The target is the mRNA interferase MazF3: MKRGEIRWYRFKAPDKKRPVLILTRDSMLEYLGEVTVAPLTSTIRDIPSEVLLTKPDGMPTECAINCDHIQTVSKGNIGSVITILSPEKLQAVRAAVMFALNL

The starting antibody Fv, with VH and VL each numbered sequentially: VH: QVQLVQSGAEVKKPGASVKVSCKASGYTLTNGAINWMRQAPGQGLEWMGWIYVFPREITYADKFQGRVTFTLDTSISTAYMELSRLRSDDTAVYYCARGAYVDGEFIPALAIWGQGTLVTVSS VL: DVVMTQSPLSLPVTLGQPASISCRSSQSLIWDDDLDKLHWYLQKPGQSPQLLIYLGSNRFSGVPDRFSGSGSGTDFTLKISRVEAEDVGVYYCMQSFVSPRTFGQGTKLEIK

The predicted pose of the binder on its target:
């Protein structure tokens, strides 16, 4: 598991999965029982707190990383990798998080 | 009132280029996407691609790859579509369009359309 | 590419009667939520397209309630409960699920 991976996340209901972006810095991932993530959505809002992803990014649909809904989740509920963001997309995520949090 | 206002009709010869402008008014073009479509006379709508303002992302439909260029001038809230090596079958009305906010809700569909720009390509 | 197939392509309707337009996608338009990435537009003669229905069934602001969208996945329907003279034009479905975004061929609605 690395920062910048998009992975499936399992909610308590066993048939519910949501894609999430791993935000927690690599240096702490092996030590933490929880990780900070941003969920993805295919219902895109065209705002600076969302980062667009498409097929070239490794996604099956047009979707966005929703940086307005950053949350901390249990590491044990994080599943398989879907794709890994490019450095350019990670910079876009940085900007989107700063917008969402007014930093 | 949020609007997209396009440049006027153009007549071109085969082999030339055309550049259509799409100016946002009623807001500043700082985010979101501008989609470009065209419609040949008596025909249906065809998506040409989109350009996101931030982060800058561009997708061209394969049919237009290599002939079309989307650009932005955010200082004047204007998007541009340039189509090169024009052929007679490029005669069409060209549209820009985007999503809209209504009562704090984003409508994830092409809710705001420009008025269209007729480009006629004739020898 | 996702192919959007409309039927009928020509729809003559008696004023005041219902109308129904079908749109079928070559693949499902749902992924992570229950919102189909399918939208309906009306292009009146000489005008730009205007949005009627977004995300399968949501009426856009100012659209009369005689217009409704239904269906899910790959099969979608636009219904007009009672056709009025102002409803004349070409109706398009469009998917925003993947690039390239694609339109149906259009359905021309006319008063007979």
């Amino acid at each position: 598991m690395k920062r910048g991976e998009i992975r499936w996340y399992r909610f308590k209901a066993p048939d519910k999965k949501r894609p999430v972006l791993i935000l927690t810095r690599d240096s702490m991932l092996e030590y933490l029982g929880e990780v900070t993530v941003a969920p993805l959505t295919s219902t895109i809002r065209d705002i600076p707190s969302e980062v667009l992803l498409t097929k070239p990014d490794g996604m099956p649909t047009e979707c966005a990383i929703n940086c307005d809904h950053i949350q901390t989740v249990s590491k044990g509920n994080i599943g398989s990798v879907i794709t890994i963001l490019s450095p350019e997309k990670l910079q876009a995520v940085r900007a989107a998080v700063m917008f969402a949090l007014n930093l | 009132q949020v609007q997209l206002v396009q440049s006027g009709a153009e007549v071109k010869k085969p082999g030339a280029s055309v550049k259509v402008s799409c100016k946002a008014s009623g807001y500043t073009l700082t985010n979101g996407a501008i989609n470009w479509m065209r419609q040949a006379p008596g025909q249906g709508l065809e998506w040409m691609g989109w350009i996101y303002v931030f982060p800058r992302e561009i997708t061209y439909a394969d049919k237009f790859q290599g002939r079309v260029t989307f650009t932005l001038d955010t200082s004047i809230s204007t998007a541009y579509m340039e189509l090169s090596r024009l052929r007679s079958d490029d005669t069409a009305v060209y549209y820009c369009a985007r999503g809209a906010y209504v009562d704090g809700e984003f409508i994830p569909a092409l809710a705001i359309w420009g008025q269209g720009t007729l480009v006629t390509v004739s020898s | 590419d996702v192919v959007m197939t409309q039927s009928p392509l020509s729809l003559p309707v008696t004023l005041g009667q219902p109308a129904s337009i079908s749109c079928r996608s070559s693949q499902s338009l749902i992924w992570d939520d229950d919102l189909d990435k399918l939208h309906w537009y009306l292009q009146k003669p000489g005008q730009s397209p205007q949005l009627l229905i977004y995300l399968g069934s949501n009426r856009f602001s100012g659209v009369p309630d005689r217009f409704s969208g239904s269906g899910s996945g790959t099969d979608f329907t636009l219904k007009i409960s009672r056709v009025e003279a102002e409803d004349v034009g070409v109706y398009y479905c469009m998917q925003s699920f993947v690039s390239p975004r694609t339109f149906g061929q259009g359905t021309k609605l006319e008063i007979k």

None of these binders has been made or assayed, so all structures and effects on binding are computed predictions.

The first mutant is VL D32F, in CDR-L1. The aspartate lies against target T41 and S42 and hydrogen-bonds to the side chain and backbone of S42. With phenylalanine, the modelled interface improves greatly. The ring gives up those hydrogen bonds but still touches both residues, and it reaches W8, R18 and P19 on the target's strands. Covering this largely nonpolar surface probably outweighs the lost bonds. Elsewhere, VH P108 meets target T43 and VL F97 meets target P60, while VH N31, P55 and F106 lose touch with target P48, A92 and D46, respectively. This mutant becomes the baseline, the design on which further substitutions are made and judged.

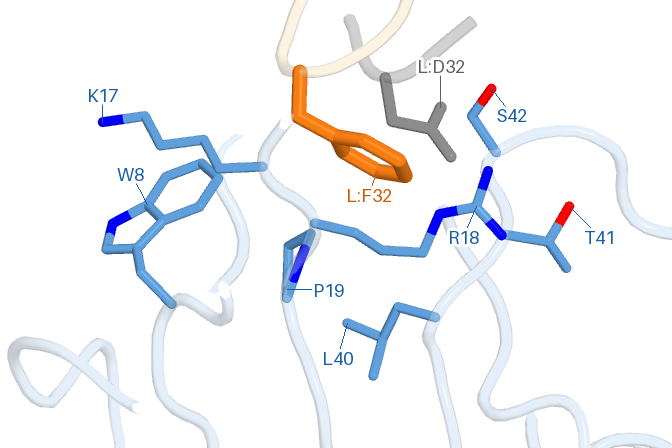
VL D32F, with the old side chain in gray, the new one in orange, and target residues including W8, R18, P19, T41 and S42 in blue. These views use one predicted model apiece and draw its polar contacts as dashes; the text counts only contacts that most of the models share.

VH P55S replaces a CDR-H2 proline that has no consistent contact with the target in the baseline. The substitution is predicted to be helpful and is carried forward. Serine hydrogen-bonds to target D46 through both its backbone and its hydroxyl. Nearby, the VH V53 backbone also bonds to D46, and VH N31 bonds to the target R45 backbone and touches target I47. Proline has no amide hydrogen, so replacing it supplies a donor and probably lets the loop settle around the carboxylate.

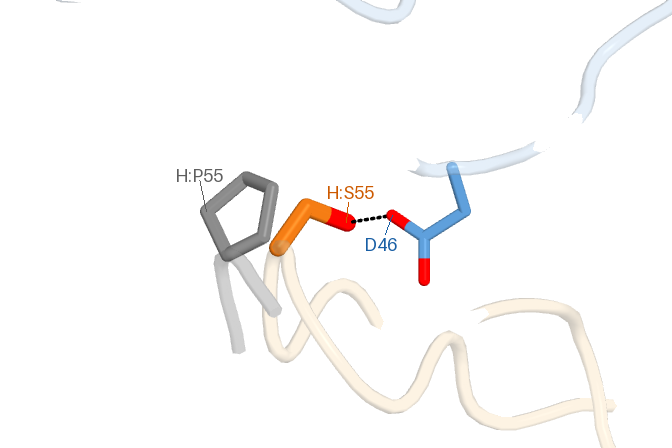
VH P55S beside target D46.

VH E57D shortens a CDR-H2 glutamate that rests against target L52 and forms a salt bridge with K89, on a target helix. The modelled interface is about as good as before, and the baseline stands. Aspartate keeps the L52 contact but loses the bridge, which suggests that this ion pair contributes little.

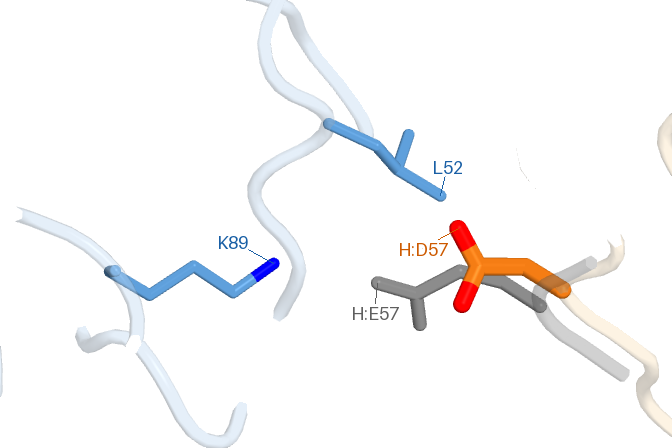
VH E57D with target L52 and K89.

In CDR-L3, VL F97Y adds a hydroxyl to a phenylalanine that touches target T61 and whose backbone hydrogen-bonds to T61 and the target E62 backbone. The predicted effect is neutral, so phenylalanine stays. Tyrosine preserves all these interactions, as is reasonable when the bonds come from the main chain and the ring is retained.

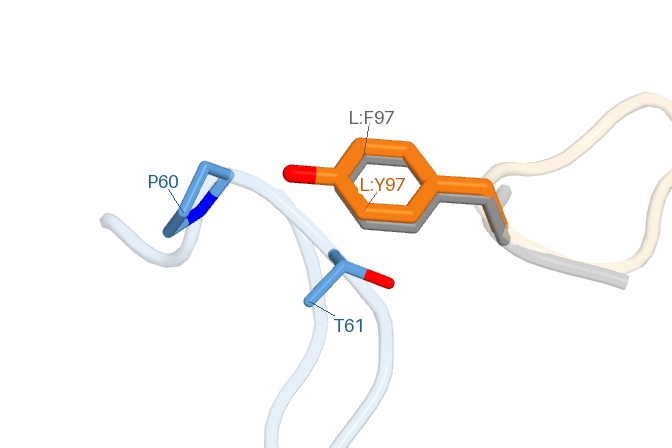
VL F97Y with target P60 and T61.

VH N31T alters the CDR-H1 asparagine that bonds to the target R45 backbone and lies against target D46 and I47. It is predicted to be harmless, but offers no advantage and is not kept. Threonine still touches D46 and I47 without making the hydrogen bond, so that bond appears dispensable.

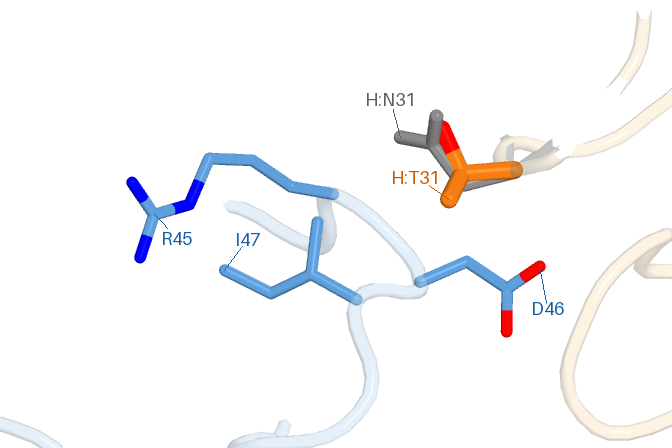
VH N31T with target R45, D46 and I47.

VL I30Q puts a polar side chain in place of a CDR-L1 isoleucine that makes no lasting target contact. The modelled interface neither improves nor deteriorates, and isoleucine remains. Glutamine does not engage the target either, which is the likely reason.

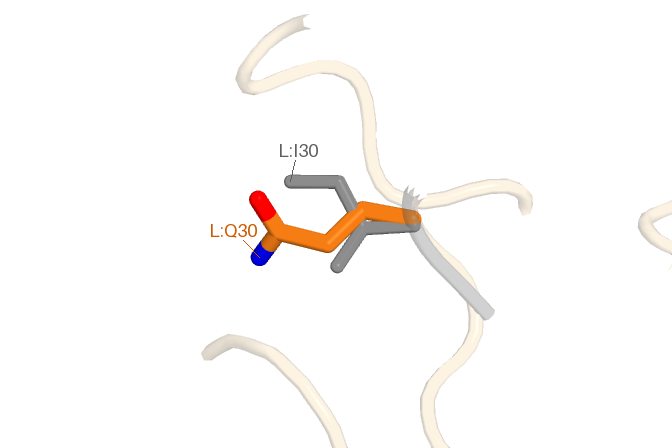
VL I30Q, with no target residue near enough to be drawn.

VL S99D changes a CDR-L3 serine that hydrogen-bonds to target E62 through its backbone and side chain. The prediction is essentially unchanged, and serine is retained. Aspartate loses those bonds and brings a negative charge close to E62. Meanwhile, VH Y52 gains a bond to E62 and VH W50 reaches target T54. These gains may offset the repulsion, a reminder to look beyond the substituted residue.

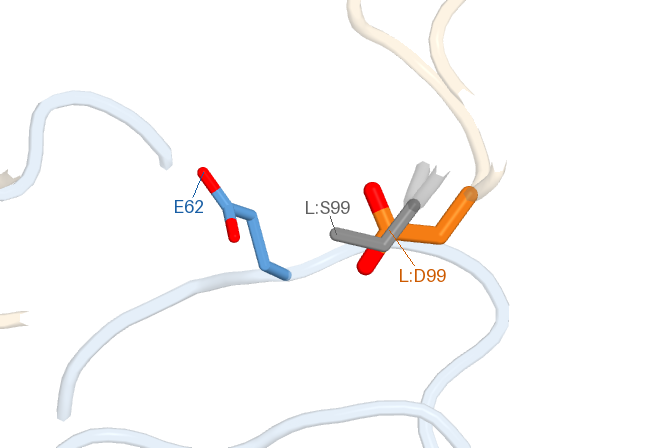
VL S99D beside target E62.

VH F106L removes a CDR-H3 aromatic ring that leans on target R45. This substitution is predicted to be harmless, though it does not displace the baseline. Leucine also touches R45, so an aliphatic side chain seems sufficient. The contacts of VH P108 with target T43 and of VL K37 with target S42 loosen at no evident cost.

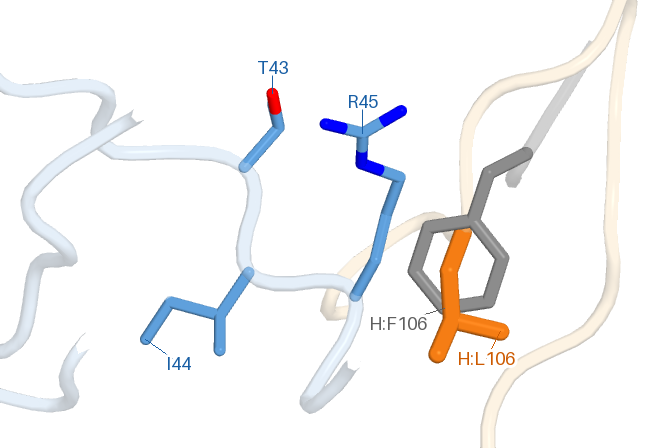
VH F106L with target T43, I44 and R45.

VH E57I returns to the glutamate that touches target L52 and pairs with target K89, this time removing its charge. The modelled interface holds level, and glutamate stays. Like aspartate, isoleucine keeps L52 and forgoes the salt bridge. Exposed ion pairs often add little because water already solvates their charges, an explanation that would fit both mutants.

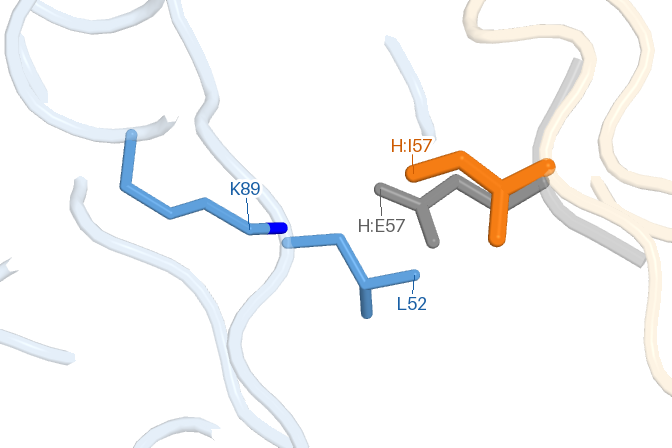
VH E57I with target L52 and K89.

VL R101Y exchanges a CDR-L3 arginine that forms a salt bridge with target E62. Here the modelled interface improves, and the mutant becomes the new baseline. Tyrosine both hydrogen-bonds to E62 and lies against it, while VH W50 gains its own bond to E62 and a contact with target T54. Aromatic donors probably enclose this glutamate more snugly than a flexible arginine does. An opposite charge is not automatically the best partner.

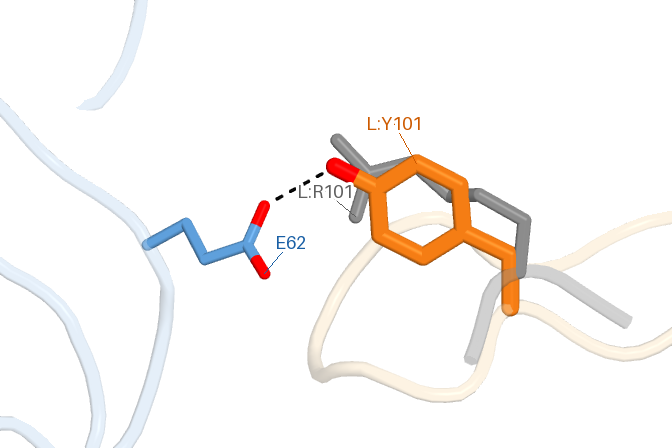
VL R101Y beside target E62.

VH V53I enlarges a CDR-H2 valine whose backbone hydrogen-bonds to target D46. Predicted binding is about the same, so valine is kept. Isoleucine makes the same main-chain bond and nothing new, suggesting that its extra carbon finds no useful surface.

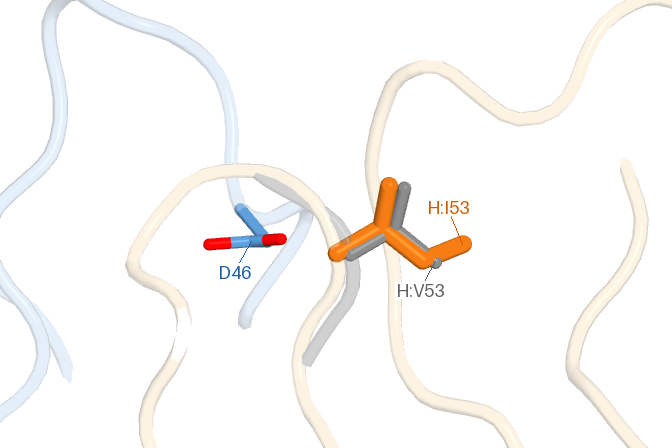
VH V53I beside target D46.

VH S55H places an imidazole where serine bonds to target D46 through backbone and hydroxyl. The modelled interface is on a par with the baseline, which keeps serine. Histidine maintains the bonding to D46, touches target D46 and E50, and bonds to the E50 backbone. VH F106 also gains target T43, while VH N31 loses target I47. The contacts alone do not explain why this broader reach brings no benefit.

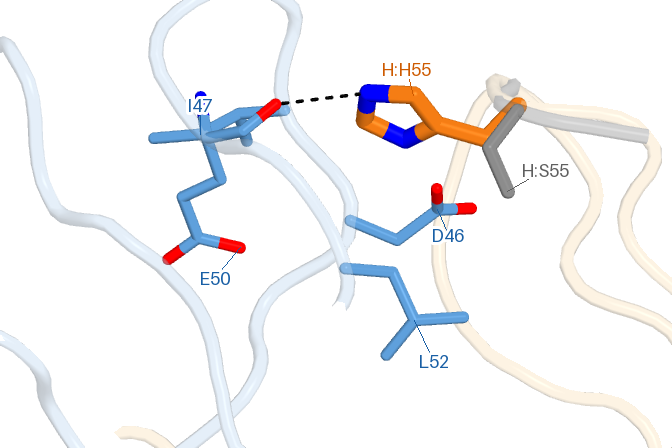
VH S55H with target D46, I47, E50 and L52.

VH S55N swaps the same serine, with its bonds to target D46, for an amide. It is predicted to be neutral and is not adopted. Asparagine reproduces the bonds, and VH N31 again parts from target I47. Serine, histidine and asparagine probably perform alike because each offers the backbone and side-chain donors that proline lacks.

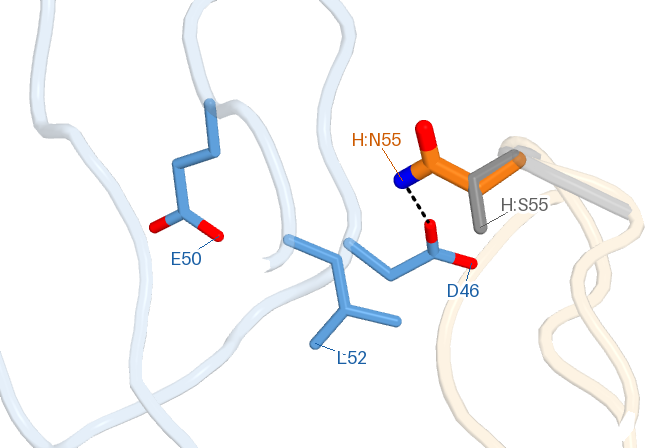
VH S55N with target D46, E50 and L52.

VH F54N replaces a CDR-H2 phenylalanine that covers target D46, I47 and P48 and bonds to D46 through its backbone. The change is predicted to be harmless but no better, leaving the baseline in place. Asparagine keeps everything except the I47 contact. The VH S55 side chain loses its bond to D46, and VL V98 meets target K55. The main chain of this loop may therefore matter more than its side chains.

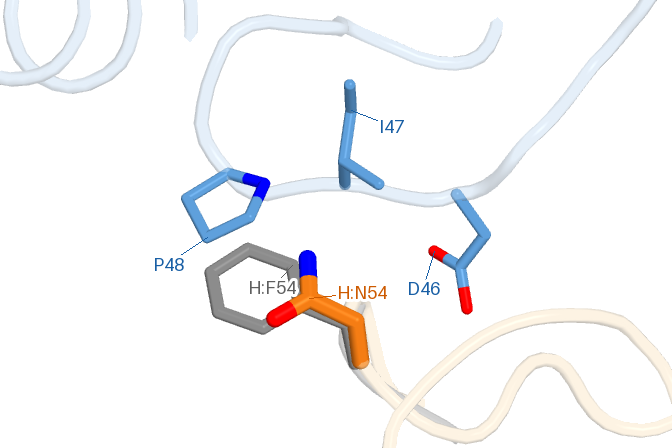
VH F54N with target D46, I47 and P48.

VH N31D puts a charge where asparagine bonds to the target R45 backbone and touches target D46 and I47. The modelled interface shows no clear gain or loss, and asparagine stays. Aspartate retains only the I47 contact. Together with the threonine mutant, this suggests that the position makes few specific demands.

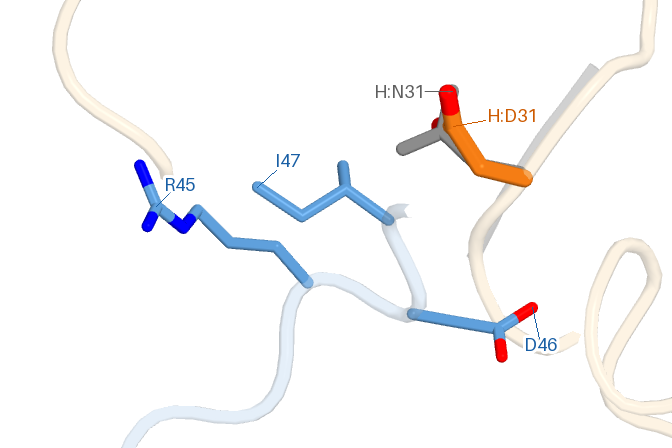
VH N31D with target R45, D46 and I47.

The best design overall, predicted to bind far better than the start, is VL D32F + VH P55S + VL R101Y: VH: QVQLVQSGAEVKKPGASVKVSCKASGYTLTNGAINWMRQAPGQGLEWMGWIYVFSREITYADKFQGRVTFTLDTSISTAYMELSRLRSDDTAVYYCARGAYVDGEFIPALAIWGQGTLVTVSS VL: DVVMTQSPLSLPVTLGQPASISCRSSQSLIWFDDLDKLHWYLQKPGQSPQLLIYLGSNRFSGVPDRFSGSGSGTDFTLKISRVEAEDVGVYYCMQSFVSPYTFGQGTKLEIK

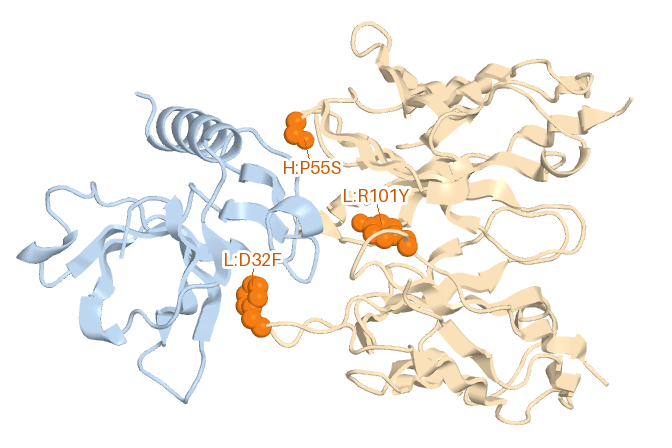
The whole final complex, with the target in pale blue, the binder in pale orange, and side chains that differ from the start as orange spheres.

The predictions favor a binder that serves three parts of MazF3. The strand surface around target W8 and P19 suits aromatic side chains: phenylalanine at VL 32, next to VL W31, gives the largest predicted gain. Target D46, in a loop, suits backbone hydrogen-bond donors at VH 53 to 55, supported by VH G32, with serine, histidine or asparagine at VH 55. Target E62, in another loop, suits the neutral aromatic donors VL Y101 and VH W50, while the VL 97 backbone holds the target's main chain.

The predictions argue against aspartate at VL 32, proline at VH 55 and arginine at VL 101. They tolerate the individual substitutions tried at VH 31, 53, 54, 57 and 106 and at VL 30, 97 and 99, without rewarding them. On this target, they favor covering the nonpolar patch and surrounding the acidic loop residues with well-placed donors over preserving salt bridges.